The surface this nanobody covers on its target, a bacterial PIG-L family deacetylase, consists of a β-strand, the loop that follows it, and neighboring loops and helices. It offers a mixture of backbone groups, aromatic rings and charged side chains.

Target sequence: MVAAHPDDEVLGCGGTMARLAEEGHDVHVLILAEGLTSREIKRDRESKLSELNSLSNDANKANLSLGVKTVELYDFPDNRMDSIDRLDVIKVVERKIDVIGPSVIFTHFGNDLNVDHRITNDAVVTACRVYPNQVVEELFFFEVASSTEWQISPNFGSFQPNVYYKLSLQQMEKKKNALSIYESEMRPFPHARSIEAIEALGKWRGANIGYSFAEAFVVGRLIR

Starting nanobody: QVQLQESGGGLVQAGGSLRLSCAKSGRGFIPSVMGWFRQAPGKEREFVAAIYWFSGRTNYADSVKGRFTILRDKGMNTAYLQMNSLEPEDTAVYYCAAREGLTVTVGQDFFWGQGTQVTVSS

The predicted pose of the binder on its target:
Amino acid sequence: MVAAHPDDEVLGCGGTMARLAEEGHDVHVLILAEGLTSREIKRDRESKLSELNSLSNDANKANLSLGVKTVELYDFPDNRMDSIDRLDVIKVVERKIDVIGPSVIFTHFGNDLNVDHRITNDAVVTACRVYPNQVVEELFFFEVASSTEWQISPNFGSFQPNVYYKLSLQQMEKKKNALSIYESEMRPFPHARSIEAIEALGKWRGANIGYSFAEAFVVGRLIR
Amino acid sequence: QVQLQESGGGLVQAGGSLRLSCAKSGRGFIPSVMGWFRQAPGKEREFVAAIYWFSGRTNYADSVKGRFTILRDKGMNTAYLQMNSLEPEDTAVYYCAAREGLTVTVGQDFFWGQGTQVTVSS
Repeated sequence: MVAAHPDDEVLGCGGTMARLAEEGHDVHVLILAEGLTSREIKRDRESKLSELNSLSNDANKANLSLGVKTVELYDFPDNRMDSIDRLDVIKVVERKIDVIGPSVIFTHFGNDLNVDHRITNDAVVTACRVYPNQVVEELFFFEVASSTEWQISPNFGSFQPNVYYKLSLQQMEKKKNALSIYESEMRPFPHARSIEAIEALGKWRGANIGYSFAEAFVVGRLIR
Repeated sequence: QVQLQESGGGLVQAGGSLRLSCAKSGRGFIPSVMGWFRQAPGKEREFVAAIYWFSGRTNYADSVKGRFTILRDKGMNTAYLQMNSLEPEDTAVYYCAAREGLTVTVGQDFFWGQGTQVTVSS
């Protein structure tokens, strides 16, 4: 899993991560940008450090509750990843691929309102370019509520899912519980980041394929 | 393999200045944090300063705030520790440290340099 911000991984893939972990897969999460620091630009470094440590603890607790094996966070500037050399982002993703050796990667859908989500998609796609010894065989793109669906550009394809991971009730509950750990990032209904809206999305994606719950993805590439 | 190479240590009079450098080498290693720890004889290793590699945010131990400044040069893959107004209590072996992404679940192992001696005479 490669996500731009803390909680994006749960919003996009929380149920699927829980399912894959229950099925005995090693699930690893890479989060590139620090989600709270962009709001606290002032002075007290101790305060900012404390907030970062709290968010890294929330990320760890949320992903541990889903059965994720490791969570790794980098400090790219939140909502300012376009101020960073694209090569730096690509190298971090390439390093993680080298260390983990994943056959499957999930990341953001590329046509997304958030600049950091677009840069993350671009970096992952670039890091997965076909060359000798590339290990990644499956590449999937997830949606993030309050971001992916807010992109209205007519010149780029919308999120048109063609892969669905069915979720049990227990897996959907694990997703909701993990989001509740990220309390500071959640909003009350009718906001798209509400527990109610996220559950409705899970039911809607399930209904797309005749099941109670699902998470939906776009296929980037499959090698078989 | 990742290697951290410290330089700039030595002997200095109280009130003087030194600048430590730590160059990262090794294929593929991308730091998230680089920093400095120190160990005086008979004491435990203590945190001195750290810099977050991409954001540039810094953190300092209270004992060095206002006297020490940590900097990084991404192009040179190097972190610097500017040490001003040195006191005899700053005498220690200074270790450069770096880690990749922040993680809590796996345990955080810093990659360590060999250390450089800083001695502050009165």

Residues are numbered sequentially along each chain, not by an antibody scheme. All structures and binding outcomes here are predictions from modeling, not measurements.

At the outset, the binder's CDR1 lies against target Tyr74, Lys91 and Val92. CDR2 gathers around target Asp75, and CDR3 meets the target strand from Glu72 to Tyr74.

Following Y52G/L102V/T103S, the first candidate is predicted to bind more strongly than the starting design. Binder position 52 gives up its packing against target Leu49, Leu52 and Asp75, and the pose shifts. In CDR3, Val102 keeps the backbone hydrogen bond to target Leu73 and adds contact with Thr37, while binder Ser103 and Thr105 bond to the backbone of target Val71. Closer engagement of the strand may explain the gain, though no single edit can be credited. All three are carried forward.

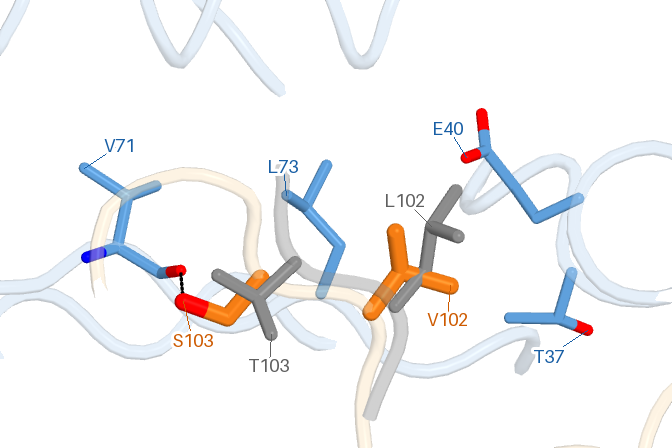
L102V/T103S near target Thr37, Val71 and Leu73, with the old binder laid onto the new pose, old side chains gray, new ones orange and target residues blue. Only one of the repeated predictions is pictured each time, with dashes for its possible hydrogen bonds; a bond that most other predictions lack is treated as absent in the text.

In simulations of the complex, the I30L/R57H/V104T variant is predicted to bind less favorably than the running best. Binder Leu30 still rests on target Lys91 and Val92 but loses the backbone bond to Tyr74, and binder position 57 trades target Leu36 for Thr37. Binder Thr104 gains a backbone bond to target Val71 as its neighbor Thr105 loses its own bond there. The losses seem to outweigh the gains.

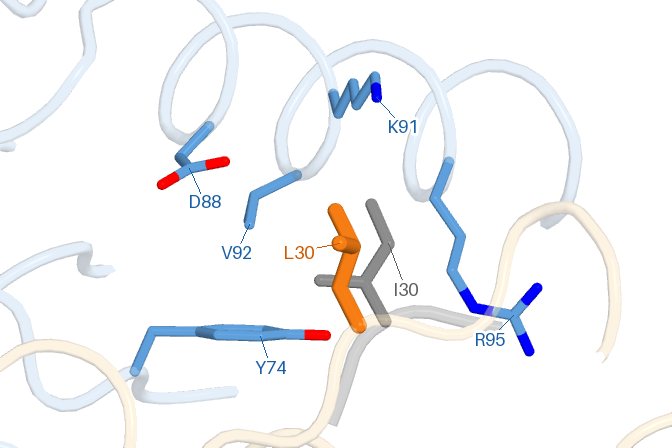
I30L beside target Tyr74, Lys91 and Val92.

P31R/S32Y/V104D is predicted to be strongly unfavorable for binding. No reliable pose emerges, so only the old contacts offer clues. Binder Ser32 sits against target Thr37 and Tyr74, where tyrosine may not fit, and V104D puts a charge on a side chain that had packed against target Asn60.

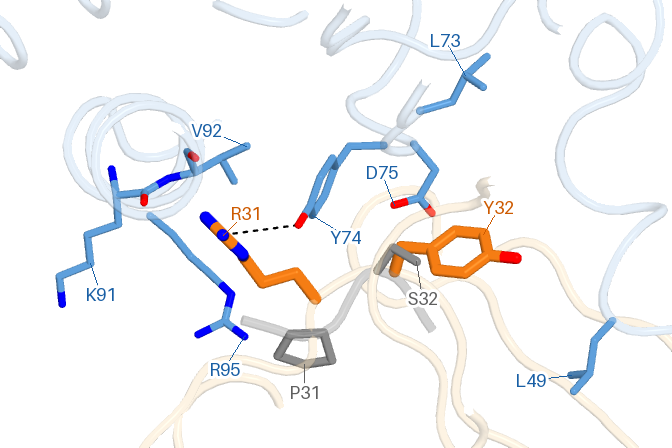
P31R/S32Y with target Tyr74, Asp75 and Lys91.

Following S32N/F54Y/S55K, the nanobody is expected to bind more weakly. Binder Lys55 forms a salt bridge with target Asp75, at the expense of the hydrogen bonds serine made there. Binder Tyr54 bonds to target Asp88 but leaves Tyr74 and Asp75. Although binder Asn32 reaches the Asp75 backbone, the shifted pose appears a poor substitute for the earlier network.

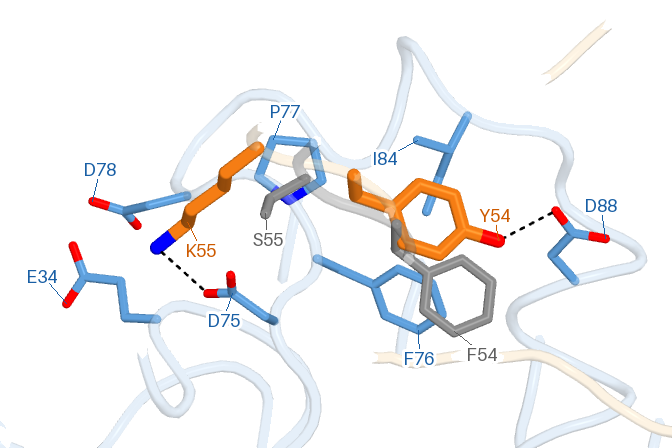
F54Y/S55K near target Asp75, Phe76, Ile84 and Asp88.

In simulations, the G101F variant is computed to bind less favorably than the running best. The new CDR3 ring touches target Leu30, Tyr74, Val92, Arg95 and Lys96, but glycine's backbone bonds to Glu72 and Tyr74 disappear. Binder Ile30 and Phe54 also lose contact with target Val92, and Phe54 its bond to Asp75, suggesting that the ring gains its place at its neighbors' expense.

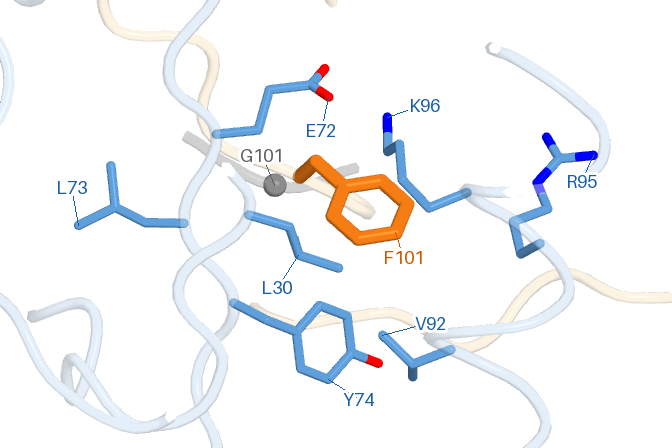
G101F among target Leu30, Tyr74, Val92 and Arg95.

F54N/R99F/F110K is computed to be unfavorable for binding. Binder Asn54 hydrogen-bonds to target Asp75 but lacks phenylalanine's reach to Tyr74, Asp88 and Val92. Binder Phe99 takes over target Ile41 from position 110, whose lysine bonds to the backbone of target Asp44. Lost aromatic packing may contribute, as may the bonds that binder Ser55 and Ser103 surrender in the shifted pose.

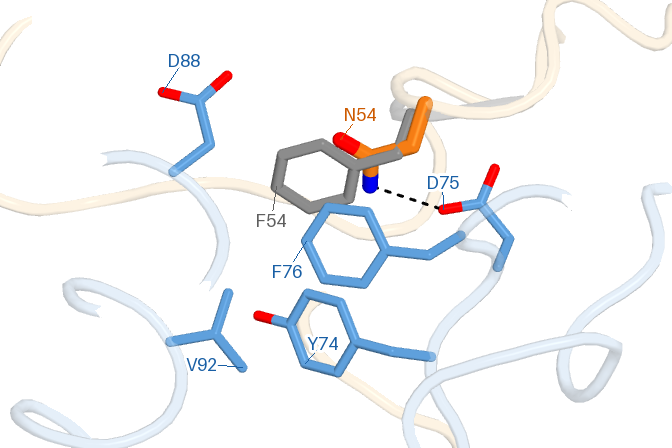
F54N beside target Tyr74, Asp75 and Phe76.

Following I30L/G101F/V104T, the nanobody is predicted to bind more strongly. The pose shifts, and binder Phe101 now lies along target Glu72, Leu73 and Tyr74, also touching target Leu30. Binder Leu30 retains the backbone bond to target Tyr74 and rests on Asp88 and Lys91, while binder Thr104 leaves target Asn60 to hydrogen-bond with Glu72. Each edit has already appeared in a losing candidate, so the benefit seems to depend on the combination. This becomes the running best.

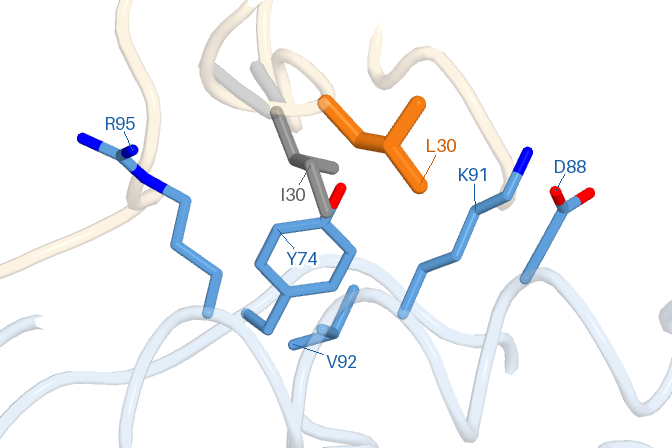
I30L with target Tyr74, Asp88 and Lys91.

In simulations, the I51P/S55G/T105E variant is predicted to bind far less favorably than the running best. The complex cannot be placed with confidence. The edits remove the binder hydroxyls at positions that bonded to target Asp75 and Val71, and proline may distort the base of CDR2, where Ile51 only grazed target Leu36. Any of these could be responsible.

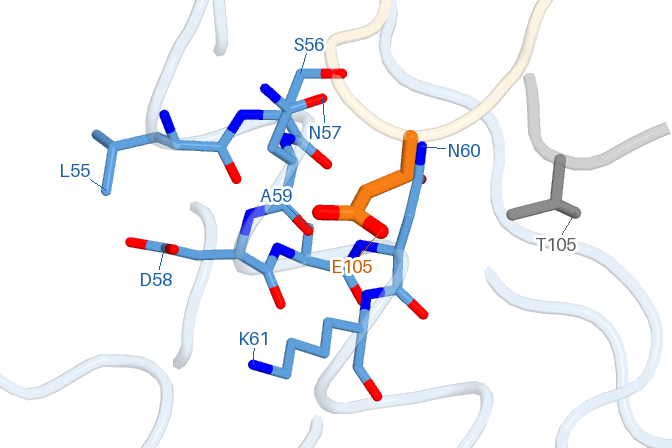
T105E laid onto the earlier design's pose, near target Ser56, Asn57 and Asn60.

L30I/F101S/V106G is predicted to be unfavorable for binding. Binder Ser101 keeps only target Tyr74 of the ring's partners, binder Gly106 no longer reaches target Thr70, and binder Ile30 lacks the backbone bond to Tyr74. The smaller CDR3 side chains probably leave too much of the strand uncovered.

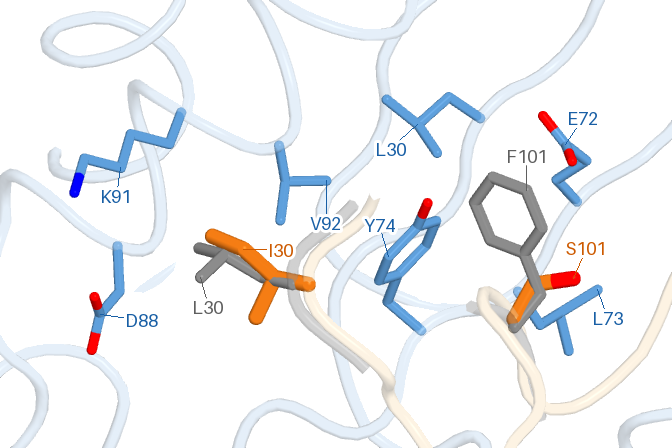
L30I/F101S near target Glu72, Tyr74 and Lys91.

Following R57L/V102R/T104Y, the nanobody is expected to bind much more weakly. Binder Arg102 gains salt bridges with target Glu34 and Glu40 and keeps its backbone bond to Leu73. However, binder Tyr104 abandons target Glu72 for Ser56 and Asn60, binder position 57 loses its packing on target Leu36 and Thr37, and binder Trp53 and Phe54 lose backbone bonds to target Asp75. The new charge pairs apparently cannot compensate.

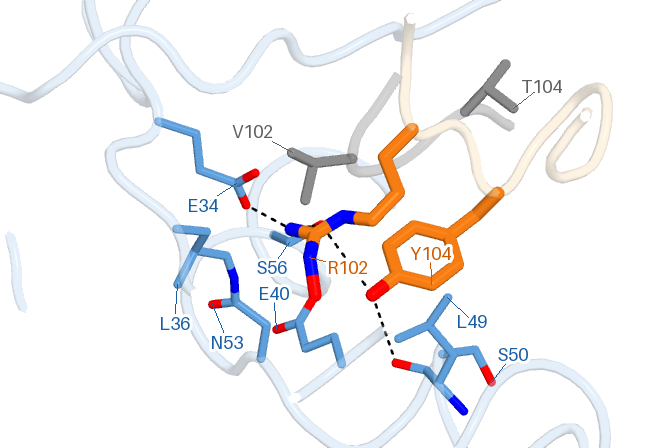
V102R/T104Y with target Glu34, Glu40 and Ser56.

In simulations, the F29W/S32F/F101I variant is computed to bind far less favorably than the running best. With no trustworthy pose, the cause is uncertain. The edits enlarge the binder residue resting on target Arg95, remove the ring lying along the strand, and again put bulk at binder position 32, where serine fits against target Tyr74 and Asp75.

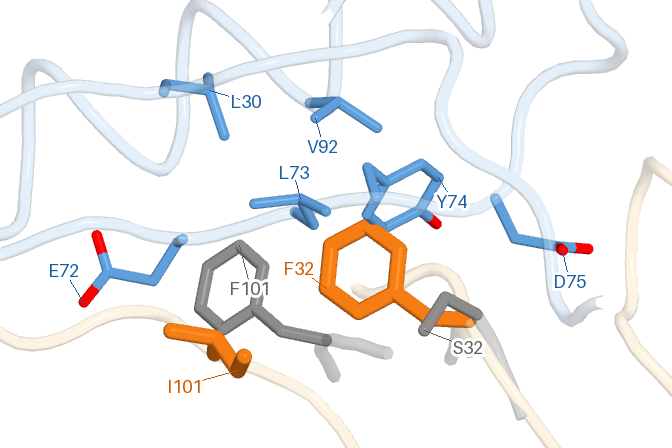
S32F/F101I laid onto the earlier design's pose, near target Glu72, Tyr74 and Asp75.

G35D is predicted to be favorable for binding. Neither glycine nor aspartate at this CDR1 position makes a lasting contact with the target, and binder Phe101 loses its contact with target Leu30. The contacts do not explain the gain. The edit is carried forward.

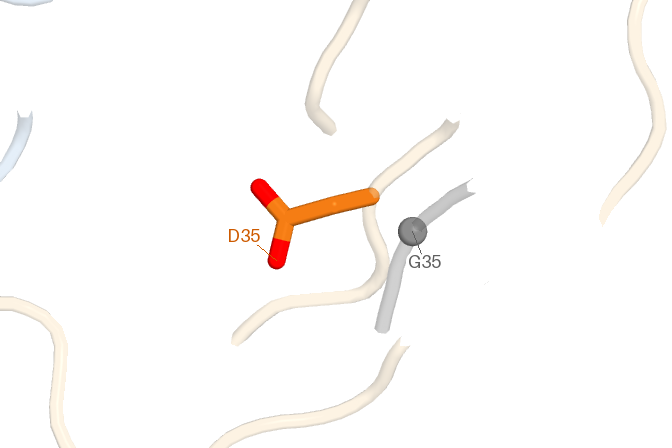
G35D, with no target residue close enough to be drawn.

Following G52Y/F54I/S55N, predicted binding is much weaker. The restored binder Tyr52 bonds to target Asn53, and binder Ile54 stays on target Tyr74 and Phe76 but no longer reaches Ile84. Binder Asn55 merely brushes target Asp75 in the shifted pose, making the loss of serine's hydrogen bonds a plausible cause.

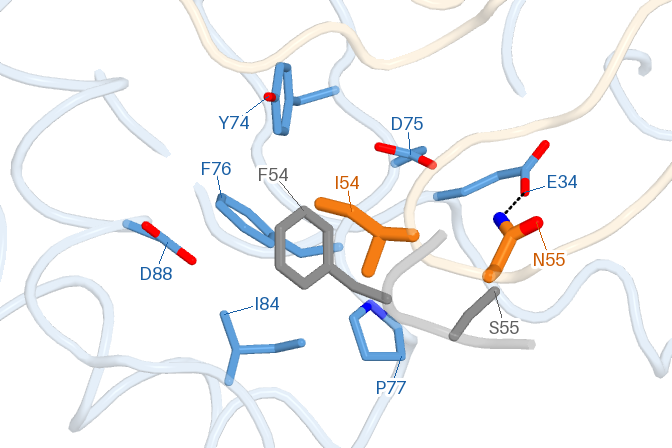
F54I/S55N beside target Tyr74, Asp75, Phe76 and Ile84.

In simulations, the A50F/G52L/F54P variant is predicted to bind less favorably than the running best. Binder Phe50 finds no steady partner, while binder Leu52 reaches the target's own Leu52. Binder Pro54 still touches target Tyr74 and Phe76, but CDR2 positions 53 to 55 each lose a backbone bond to target Asp75, probably a greater cost than the new packing repays.

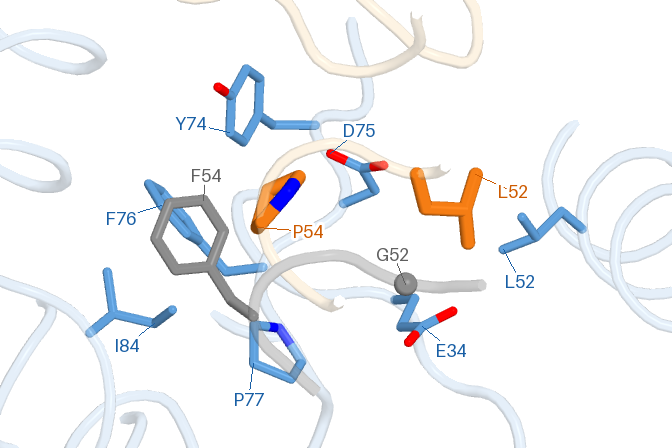
G52L/F54P near target Leu52, Tyr74, Asp75 and Phe76.

S32N is computed to be strongly unfavorable for binding. Binder Asn32 preserves the packing on target Tyr74 and Asp75 and adds a hydrogen bond to the Asp75 backbone. Binder Trp53 and Phe54, however, lose their backbone bonds to that same residue. The longer side chain seems to compete with CDR2 for its partner.

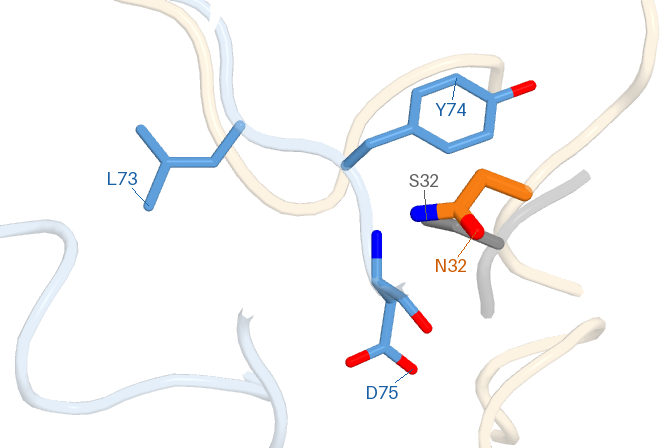
S32N beside target Leu73, Tyr74 and Asp75.

Following F54P, the nanobody is predicted to bind more weakly. Contact with target Ile84 disappears, and proline alone reproduces the loss of CDR2 backbone bonds to target Asp75 seen with A50F/G52L/F54P. Proline has no amide hydrogen and restricts the backbone, both likely drawbacks in a loop that meets the target through its main chain.

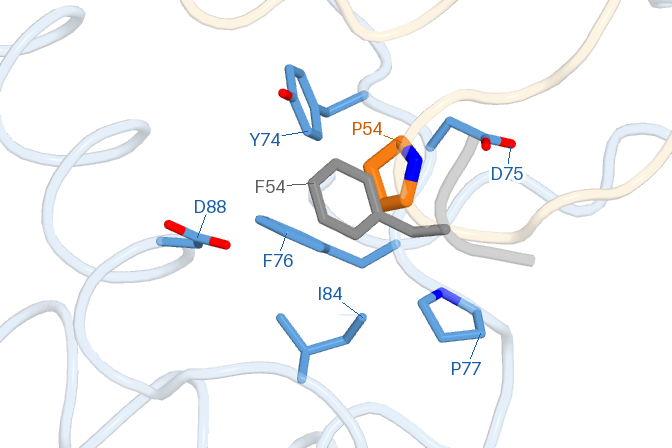
F54P with target Tyr74, Asp75, Phe76 and Ile84.

The best design overall carries I30L/G35D/Y52G/G101F/L102V/T103S/V104T. It is predicted to bind far better than the starting nanobody, with moderate confidence in the modeled interface.

Final sequence: QVQLQESGGGLVQAGGSLRLSCAKSGRGFLPSVMDWFRQAPGKEREFVAAIGWFSGRTNYADSVKGRFTILRDKGMNTAYLQMNSLEPEDTAVYYCAAREFVSTTVGQDFFWGQGTQVTVSS

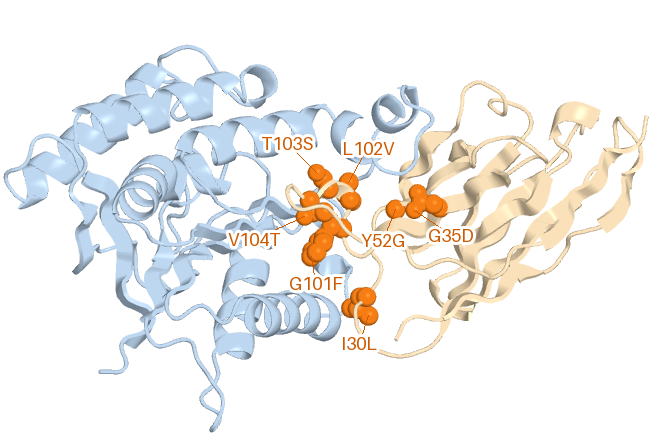
The whole final complex, with the target pale blue, the binder pale orange and side chains that differ from the start as orange spheres.

The predictions favor a binder that pairs with the target's strand and surrounds target Asp75 with hydrogen bonds. In CDR3, the compact Val102, Ser103 and Thr105 bond backbone to backbone with target Leu73 and Val71, while binder Val106 covers target Thr70. An aromatic ring at binder position 101 is favored in the company of binder Leu30 and Thr104, but not alone. Around target Asp75, the preferred binder residues are small serines at 32 and 55, with phenylalanine at 54 to span target Tyr74, Phe76 and Ile84. On the adjoining helix, binder Leu30 meets target Asp88 and Lys91, and binder Phe29 and Glu100 supply packing and a countercharge for target Arg95. Binder Gly52 belongs to a favored combination, and Asp35 is predicted to help without steady target contact.

The predictions disfavor larger side chains at binder position 32, proline at 54, and the combinations that replace Ser55 or Thr105. Above all, they argue against adding a salt bridge, ring or side-chain hydrogen bond at the cost of the backbone bonds to target Asp75.